# Editing a nanobody against holo-[acyl-carrier-protein] synthase

The target, holo-[acyl-carrier-protein] synthase from a Gammaproteobacteria bacterium: MIAGMGVDLAEVSRFAILLSRFGYRAAEKILGVEERDQFSSASRQDVFIAKRWAVKEAFGKALGTGIAQGVTLPQIQVCYGSSGEPGLVFDGAAEQVLSARNIDRHYVSISDERLADGSTLVCAVVILERSS

The starting binder, a 118-residue nanobody: QVQLVESGGGLVQAGGSLRLSCAASRSLFGNYLMGWYRQAPGKQRELVADIDDDGSTRYADSVKGRFTIARDNAKNTAYLQMNSLKPEDTAVYYCNALSIDEAGRELWGQGTQVTVSS

Computed backbone of the complex, before any changes:
Amino acid sequence: MIAGMGVDLAEVSRFAILLSRFGYRAAEKILGVEERDQFSSASRQDVFIAKRWAVKEAFGKALGTGIAQGVTLPQIQVCYGSSGEPGLVFDGAAEQVLSARNIDRHYVSISDERLADGSTLVCAVVILERSS
Amino acid sequence: QVQLVESGGGLVQAGGSLRLSCAASRSLFGNYLMGWYRQAPGKQRELVADIDDDGSTRYADSVKGRFTIARDNAKNTAYLQMNSLKPEDTAVYYCNALSIDEAGRELWGQGTQVTVSS
């Protein structure tokens, strides 16, 4: 049964600004260890980080608490399956909250769109599910 | 809505000092980069100094050794101590805050004039 659902929208240009001002420290504050390796080789680092941020915020909305109470953005890592399907891996407080709420499945969808003014908008959806 | 309010600008003789303050109208939670930019007439706005929430700082080459940025997170305030001022430092100084937790949302102050006379 569905335990929660969240959606988030992100403007890629804001993350380009973050990267220019914070440099790699933006990656450290948003991305987990595995994601940082991927970020380093990404052709569009601003799109890469915007997508991960949007997914993690959508996850926080699906929990109903936001990213709070010991849950941090790096604890929620975006991964991809063999068919390219997005998924999540958790550690720290994020993992503990899911265990405490008996949440054992999640579903992730990510899309982006280049707008008429040349900007890019990212949309991420997260659904959390508990079995029986 | 959070607003940034600058103070401490004014007229000072070359070699003098000023301390700028930038106070947020309510608490800033999460990860914020706070800093100062300046714009002289006919020039583009340029970074002067910034400081992130862990205390890491960055300075423009033109101000290194003369200016010091600090922040007081309890008061939601950033300070720019400007020593050994030069006529070239004359500009409108703007406070800026940039949030990671709010997807790079930027806040700008209205600016404070600093004038350094020779």
């Amino acid at each position: 049964m569905i335990a929660g659902m969240g959606v988030d929208l992100a403007e890629v240009s804001r993350f380009a600004i973050l990267l220019s001002r914070f440099g790699y420290r933006a990656a450290e504050k948003i991305l987990g260890v595995e994601e940082r390796d991927q970020f380093s080789s990404a052709s569009r680092q601003d799109v890469f980080i915007a997508k991960r941020w949007a997914v993690k915020e959508a996850f926080g909305k699906a929990l109903g608490t936001g990213i709070a109470q010991g849950v941090t953005l790096p604890q929620i890592q975006v991964c991809y399956g063999s068919s390219g399907e997005p998924g999540l891996v958790f550690d720290g407080a994020a993992e503990q909250v899911l265990s405490a709420r008996n949440i054992d499945r999640h579903y992730v969808s990510i899309s982006d769109e280049r707008l008429a003014d040349g900007s890019t908008l990212v949309c991420a959806v997260v659904i959390l599910e508990r079995s029986s | 809505q959070v607003q940034l309010v600058e103070s401490g600008g004014g007229l000072v003789q070359a070699g003098g000092s000023l301390r700028l303050s930038c106070a947020a109208s309510r608490s800033l939670f999460g990860n914020y980069l706070m800093g100062w930019y300046r714009q002289a007439p006919g020039k583009q706005r340029e970074l002067v100094a910034d400081i992130d929430d862990d205390g890491s700082t960055r300075y423009a080459d033109s101000v290194k050794g003369r200016f010091t940025i600090a922040r007081d997170n309890a008061k939601n305030t950033a300070y720019l101590q400007m020593n050994s001022l030069k006529p070239e430092d004359t500009a409108v100084y703007y406070c800026n805050a940039l949030s990671i937790d709010e997807a790079g949302r930027e806040l700008w102050g209205q600016g404070t004039q600093v004038t350094v006379s020779s």

The site is helical. It mixes hydrophobic side chains (Leu18, Phe22, Ala26, Ile30, Trp53) with positive ones (Arg14, Arg21, Arg25, Lys29), whose long stems also offer surface to pack against. Numbering is sequential along each chain, not by an antibody scheme.

Each candidate is made from, and compared with, the best design so far, called the template. All structures and outcomes here are computed predictions, untested by experiment. The starting nanobody has no reliably modelled position on the target.

## 1. Ser56 to Ile, Ala103 to Gly

This pair is predicted to help binding. The nanobody now settles into a pose, with Ile56 in its CDR2 loop resting against target Arg25, whose stem plausibly suits a hydrophobic partner better than a small polar serine. Gly103, in CDR3, only grazes target Arg14, Phe15 and Trp53. Either edit could be responsible, and both enter the template.

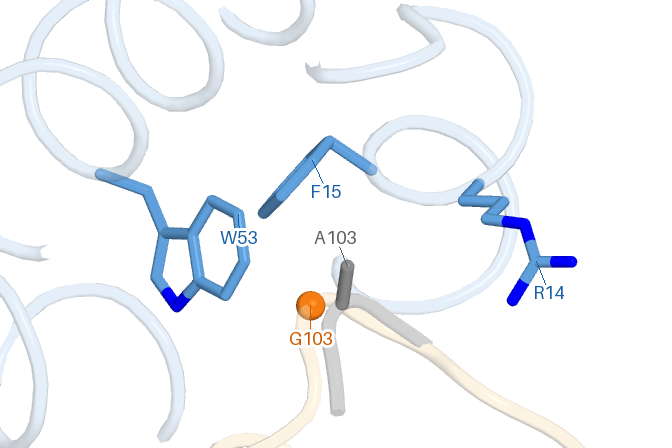
Ala103 to Gly, with the old residue in gray, the new in orange, and target Arg14, Phe15 and Trp53 in blue. Throughout, dashed lines are the polar contacts of just the one model drawn; the discussion ignores those that don't recur across predictions.

## 2. Asn31 to Asp, Asp53 to Ser, Ile100 to Leu, Asp101 to Glu

Against the target, this candidate is predicted to perform worse than the template. In CDR1, residue 31 trades a hydrogen bond to target Lys29 for a salt bridge to Arg25. Residue 53 loses its bridge to Lys29, while Glu101 gains one. Leu100 reaches target Ala26 but lets go of Ile30, and the binder's Ile56 leaves Arg25. The new charge pairs apparently fail to cover the losses, and the template stays.

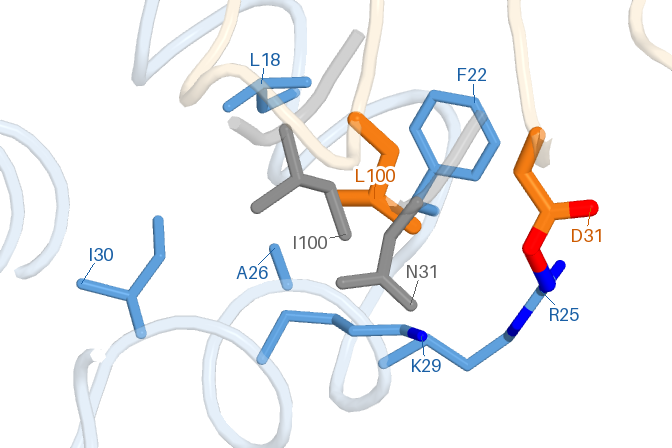
Ile100 to Leu and Asn31 to Asp, with target Leu18, Phe22, Arg25, Ala26, Lys29 and Ile30.

## 3. Phe29 to Tyr, Tyr32 to Lys, Arg58 to Gln, Gly103 to Ser

These edits seem to diminish predicted affinity sharply, leaving no dependable pose. In the template, binder Phe29 has no lasting contact and the other three only brush the target, so the contacts explain little. A new lysine may be unwelcome near such a positive site. None of the edits is kept.

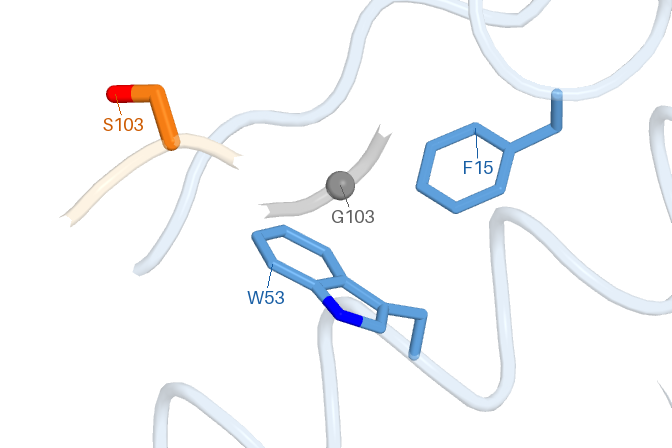
Gly103 to Ser, with the candidate overlaid on the template's pose beside target Phe15 and Trp53.

## 4. Leu98 to Ile, Asp101 to Ala

The computed binding outlook for these CDR3 edits is strongly positive. Ile98 keeps leucine's contacts with target Leu18 and Arg21 and adds Phe22. Ala101, like the aspartate, only skims target Trp53 and Glu57, but removing a negative charge near Glu57 may ease repulsion.

Elsewhere, binder Leu33 and Asp52 settle against target Lys29 as Asn31 leaves it, and binder Asp50 meets Phe22. The edits cannot be credited separately, and both join the template.

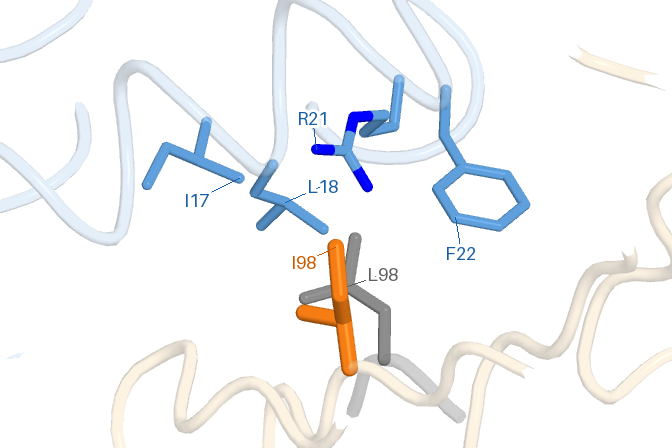
Leu98 to Ile, with target Ile17, Leu18, Arg21 and Phe22.

## 5. Arg58 to Lys, Glu106 to Gln

When it comes to this pair, predicted binding stays about where it was. Lys58 preserves a hydrogen bond to the backbone of target Arg21 and adds one to that of Ser20. Gln106 gives up the salt bridge to Arg21, but binder Asp50 forms one instead, with Leu47 packing alongside. Binder Asp52 loses hold of target Lys29. The trades seem to cancel, and the template is unchanged.

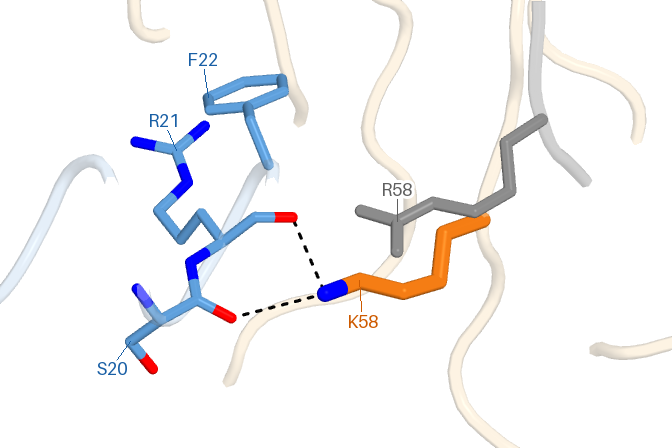
Arg58 to Lys, with target Ser20, Arg21 and Phe22.

## 6. Ile51 to Asn, Ile56 to Leu

Swap these in and the nanobody ends up a much weaker binder in the model. Leu56 makes only glancing contact with target Arg25, where isoleucine sits snugly, and binder Asp50 slips off target Phe22. Ile51 hardly meets the target, but this position usually faces the nanobody's core, so a polar replacement may unsettle CDR2. Both edits are dropped.

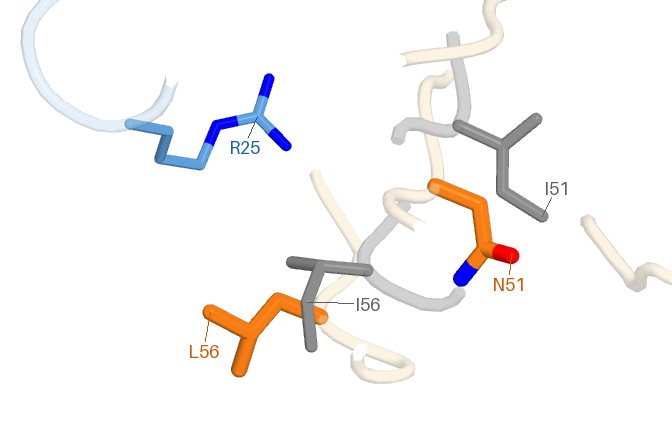
Ile56 to Leu and Ile51 to Asn, with target Arg25.

## 7. Ile56 to Phe, Ile100 to Leu

This pair is predicted to hurt binding badly. Phe56 still lies against target Arg25. Leu100 keeps target Leu18, Lys29 and a backbone hydrogen bond to Trp53, but misses Ile30, as in candidate 2. The bridge from binder Asp52 to Lys29 also goes. Isoleucine's branching may fit this patch better, though the bulkier residue 56 could share the blame. The template stands.

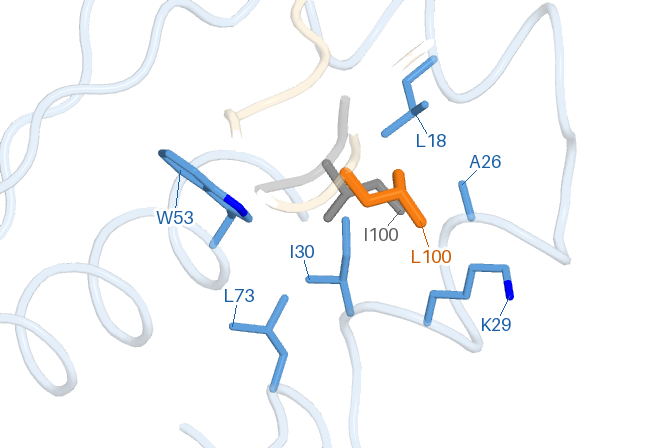
Ile100 to Leu, with target Leu18, Ala26, Lys29, Ile30, Trp53 and Leu73.

## 8. Asp53 to Gly, Ala101 to Gln

In the model, this candidate performs far worse than the template. Gly53 loses aspartate's packing and salt bridge with target Lys29, and binder Leu33 and Asp52 stop packing there too. Gln101 merely grazes target Lys29, Trp53 and Glu57. Glycine may loosen CDR2, or glutamine may be too large for its spot. Neither is kept.

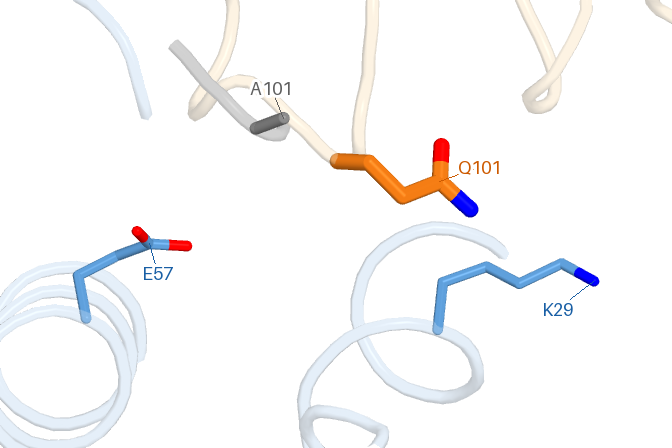
Ala101 to Gln, with target Lys29 and Glu57.

## 9. Asp52 to Glu, Asp54 to Glu, Ile100 to Met, Gly103 to Ser

These edits seem to diminish modelled affinity greatly, and no trustworthy pose remains. In the template, both aspartates bridge to target Lys29, Ile100 nestles against Leu18, Lys29 and Ile30, and Gly103 skims the surface. Every edit preserves charge but adds length, which suggests that reach matters as well as chemistry. The template is retained.

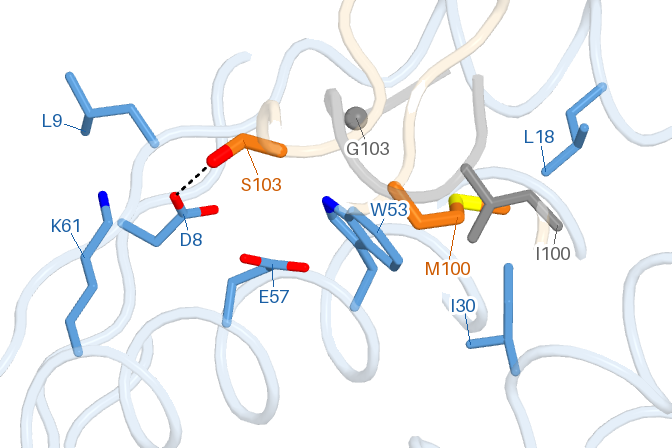
Ile100 to Met and Gly103 to Ser, with target residues including Leu18, Ile30, Trp53 and Glu57.

## 10. Asp52 to Ser, Asn96 to Gln

The predicted binding outlook here is strongly negative. Short, neutral Ser52 loses the packing and salt bridge with target Lys29. Binder Asp53 switches its bridge from Lys29 to Arg25, and binder Arg58 comes close to the like-charged target Arg21. Residue 96 only brushes Arg21 before and after. Disrupted charge pairing is a plausible cause, and both edits are discarded.

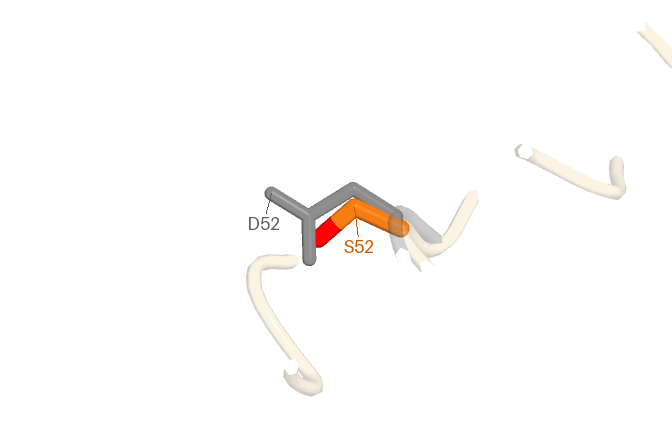
Asp52 to Ser, with the template overlaid on the candidate's pose and no target residue near enough to show.

## 11. Leu33 to Asn, Asn96 to Tyr

With these edits, predicted binding gets much worse, and the nanobody can no longer be placed reliably. The template's Leu33 rests on target Phe22 and Lys29, a role poorly suited to polar asparagine. Tyrosine at 96 might also crowd target Arg21, which asparagine touches lightly. Neither edit carries forward.

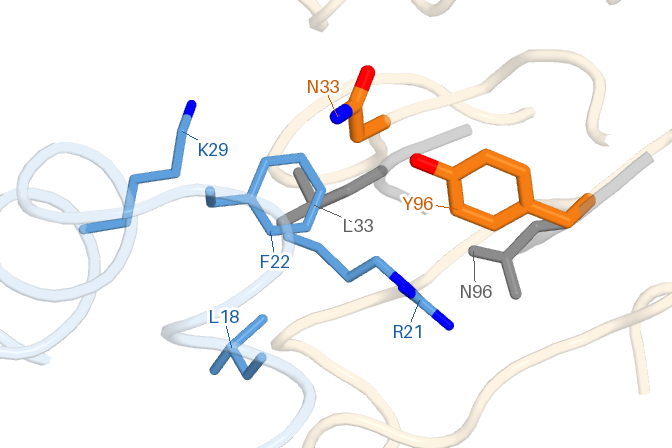
Leu33 to Asn and Asn96 to Tyr, with target Leu18, Arg21, Phe22 and Lys29.

## 12. Leu33 to Phe, Asp53 to Ile, Arg58 to Lys, Glu106 to Gln

Swap in these four and the nanobody ends up a stronger predicted binder. Phe33 keeps target Phe22 and exchanges Lys29 for Leu18 and Ala26, a hydrophobic patch suited to a broad ring. Ile53 has no lasting contact, so that position's bridge to Lys29 is dispensable here.

Lys58 retains the bond to target Arg21's backbone. As in candidate 5, binder Asp50 takes over the Arg21 salt bridge from residue 106, and Asp52 leaves Lys29. Because the edits at 58 and 106 are about neutral as a pair, the gain probably involves Phe33 or Ile53, with the contacts pointing toward Phe33. All four enter the template.

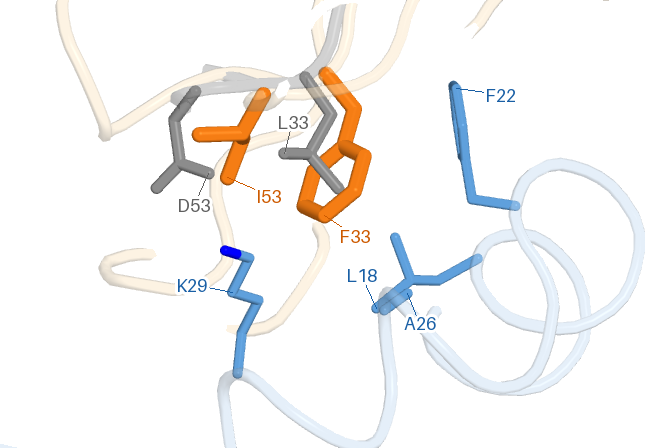
Leu33 to Phe and Asp53 to Ile, with target Leu18, Phe22, Ala26 and Lys29.

## 13. Phe33 to Thr, Asp52 to Glu, Ala101 to Arg, Gly104 to Asp

This set is expected to hurt binding severely, and it yields no convincing pose. Threonine probably cannot cover Phe33's patch, and glutamate lengthens a residue that now lies on target Phe22 and bridges to Arg25. Larger, charged residues also replace Ala101, near target Trp53 and Glu57, and Gly104, near Arg14 and Phe15. Any of these could contribute, and the template stays.

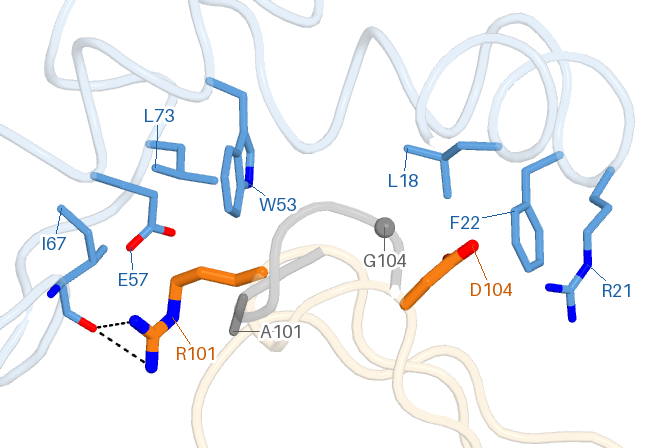
Ala101 to Arg and Gly104 to Asp, with target residues including Leu18, Arg21, Trp53 and Glu57.

## 14. Ala101 to Asp, Arg105 to Glu

Against the target, this candidate is computed to perform far worse than the template. Glu105 removes a positive charge beside target Arg14, yet forms no salt bridge with it. Asp101 still only skims target Trp53 and Glu57, while binder Leu47 and Asp50 stop packing against Arg21. Repulsion from Glu57 would fit candidate 4, but position 101 never changes alone. The edits are set aside.

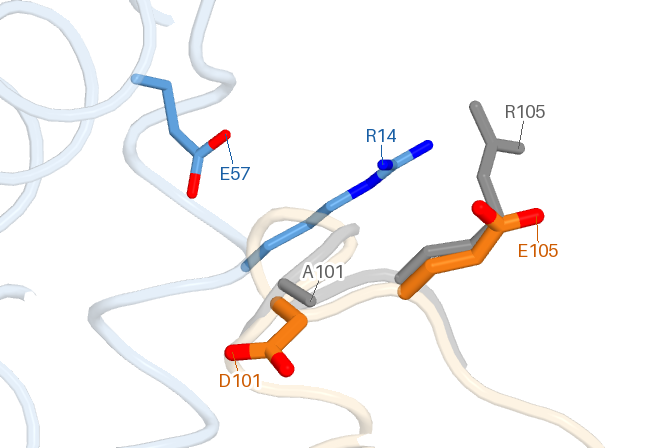
Ala101 to Asp and Arg105 to Glu, with target Arg14 and Glu57.

## 15. Phe33 to Gly, Ile56 to Asn

These edits seem to diminish predicted affinity steeply. Gly33 gives up the ring's packing for faint contact with target Arg21 and Phe22, and Asn56 scarcely reaches Arg25. Binder Asp54 also loses its bridge to target Lys29. The binder's Ile98 and Ile100 pick up contact with Phe22, apparently too little to compensate. The template holds.

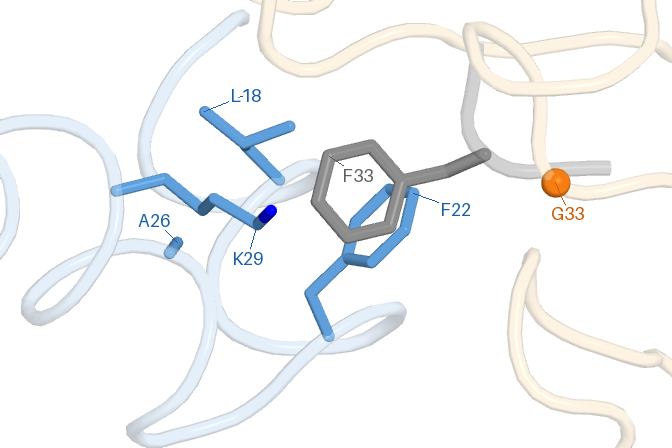
Phe33 to Gly, with target Leu18, Phe22, Ala26 and Lys29.

## What this target wants from a binder

The best design overall is candidate 12: QVQLVESGGGLVQAGGSLRLSCAASRSLFGNYFMGWYRQAPGKQRELVADIDIDGITKYADSVKGRFTIARDNAKNTAYLQMNSLKPEDTAVYYCNAISIAEGGRQLWGQGTQVTVSS

It carries Phe33, Ile53, Ile56, Lys58, Ile98, Ala101, Gly103 and Gln106. Its interface is confidently modelled, and its predicted binding is far better than the starting nanobody's.

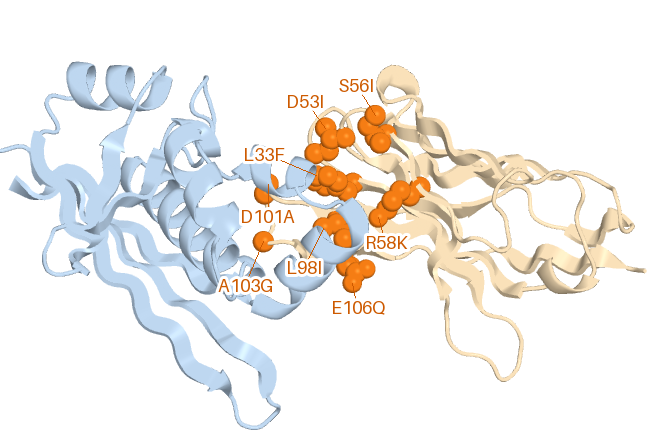
The final complex, with the target in pale blue, the binder in pale orange, and side chains that differ from the start as orange spheres.

Since the edits always come in groups, preferences at single positions are inferences. The predictions favor a hydrophobic center: a large nonpolar residue such as Phe33 over target Leu18, Phe22 and Ala26, and Ile56 along Arg25. Ile100 fits against target Leu18, Lys29 and Ile30, with a backbone hydrogen bond to Trp53.

Around that center, they favor short acidic side chains in CDR2, with Asp50, Asp52 and Asp54 pairing with target Arg21, Arg25 and Lys29 respectively. Arg21 is a hub: the binder's framework residues Tyr37 and Leu47 lie against it, Tyr37 and Asn96 hydrogen-bond to it, and Lys58 holds its backbone. At the edge, small neutral residues appear to suit binder positions 101 and 103.

The predictions argue against small or polar residues at binder position 33, replacing the isoleucines at 51, 56 or 100, and lengthening or neutralizing Asp52. They also caution against adding acids simply because the site is positive: a charge seems most useful where it can reach its partner without disturbing the packing.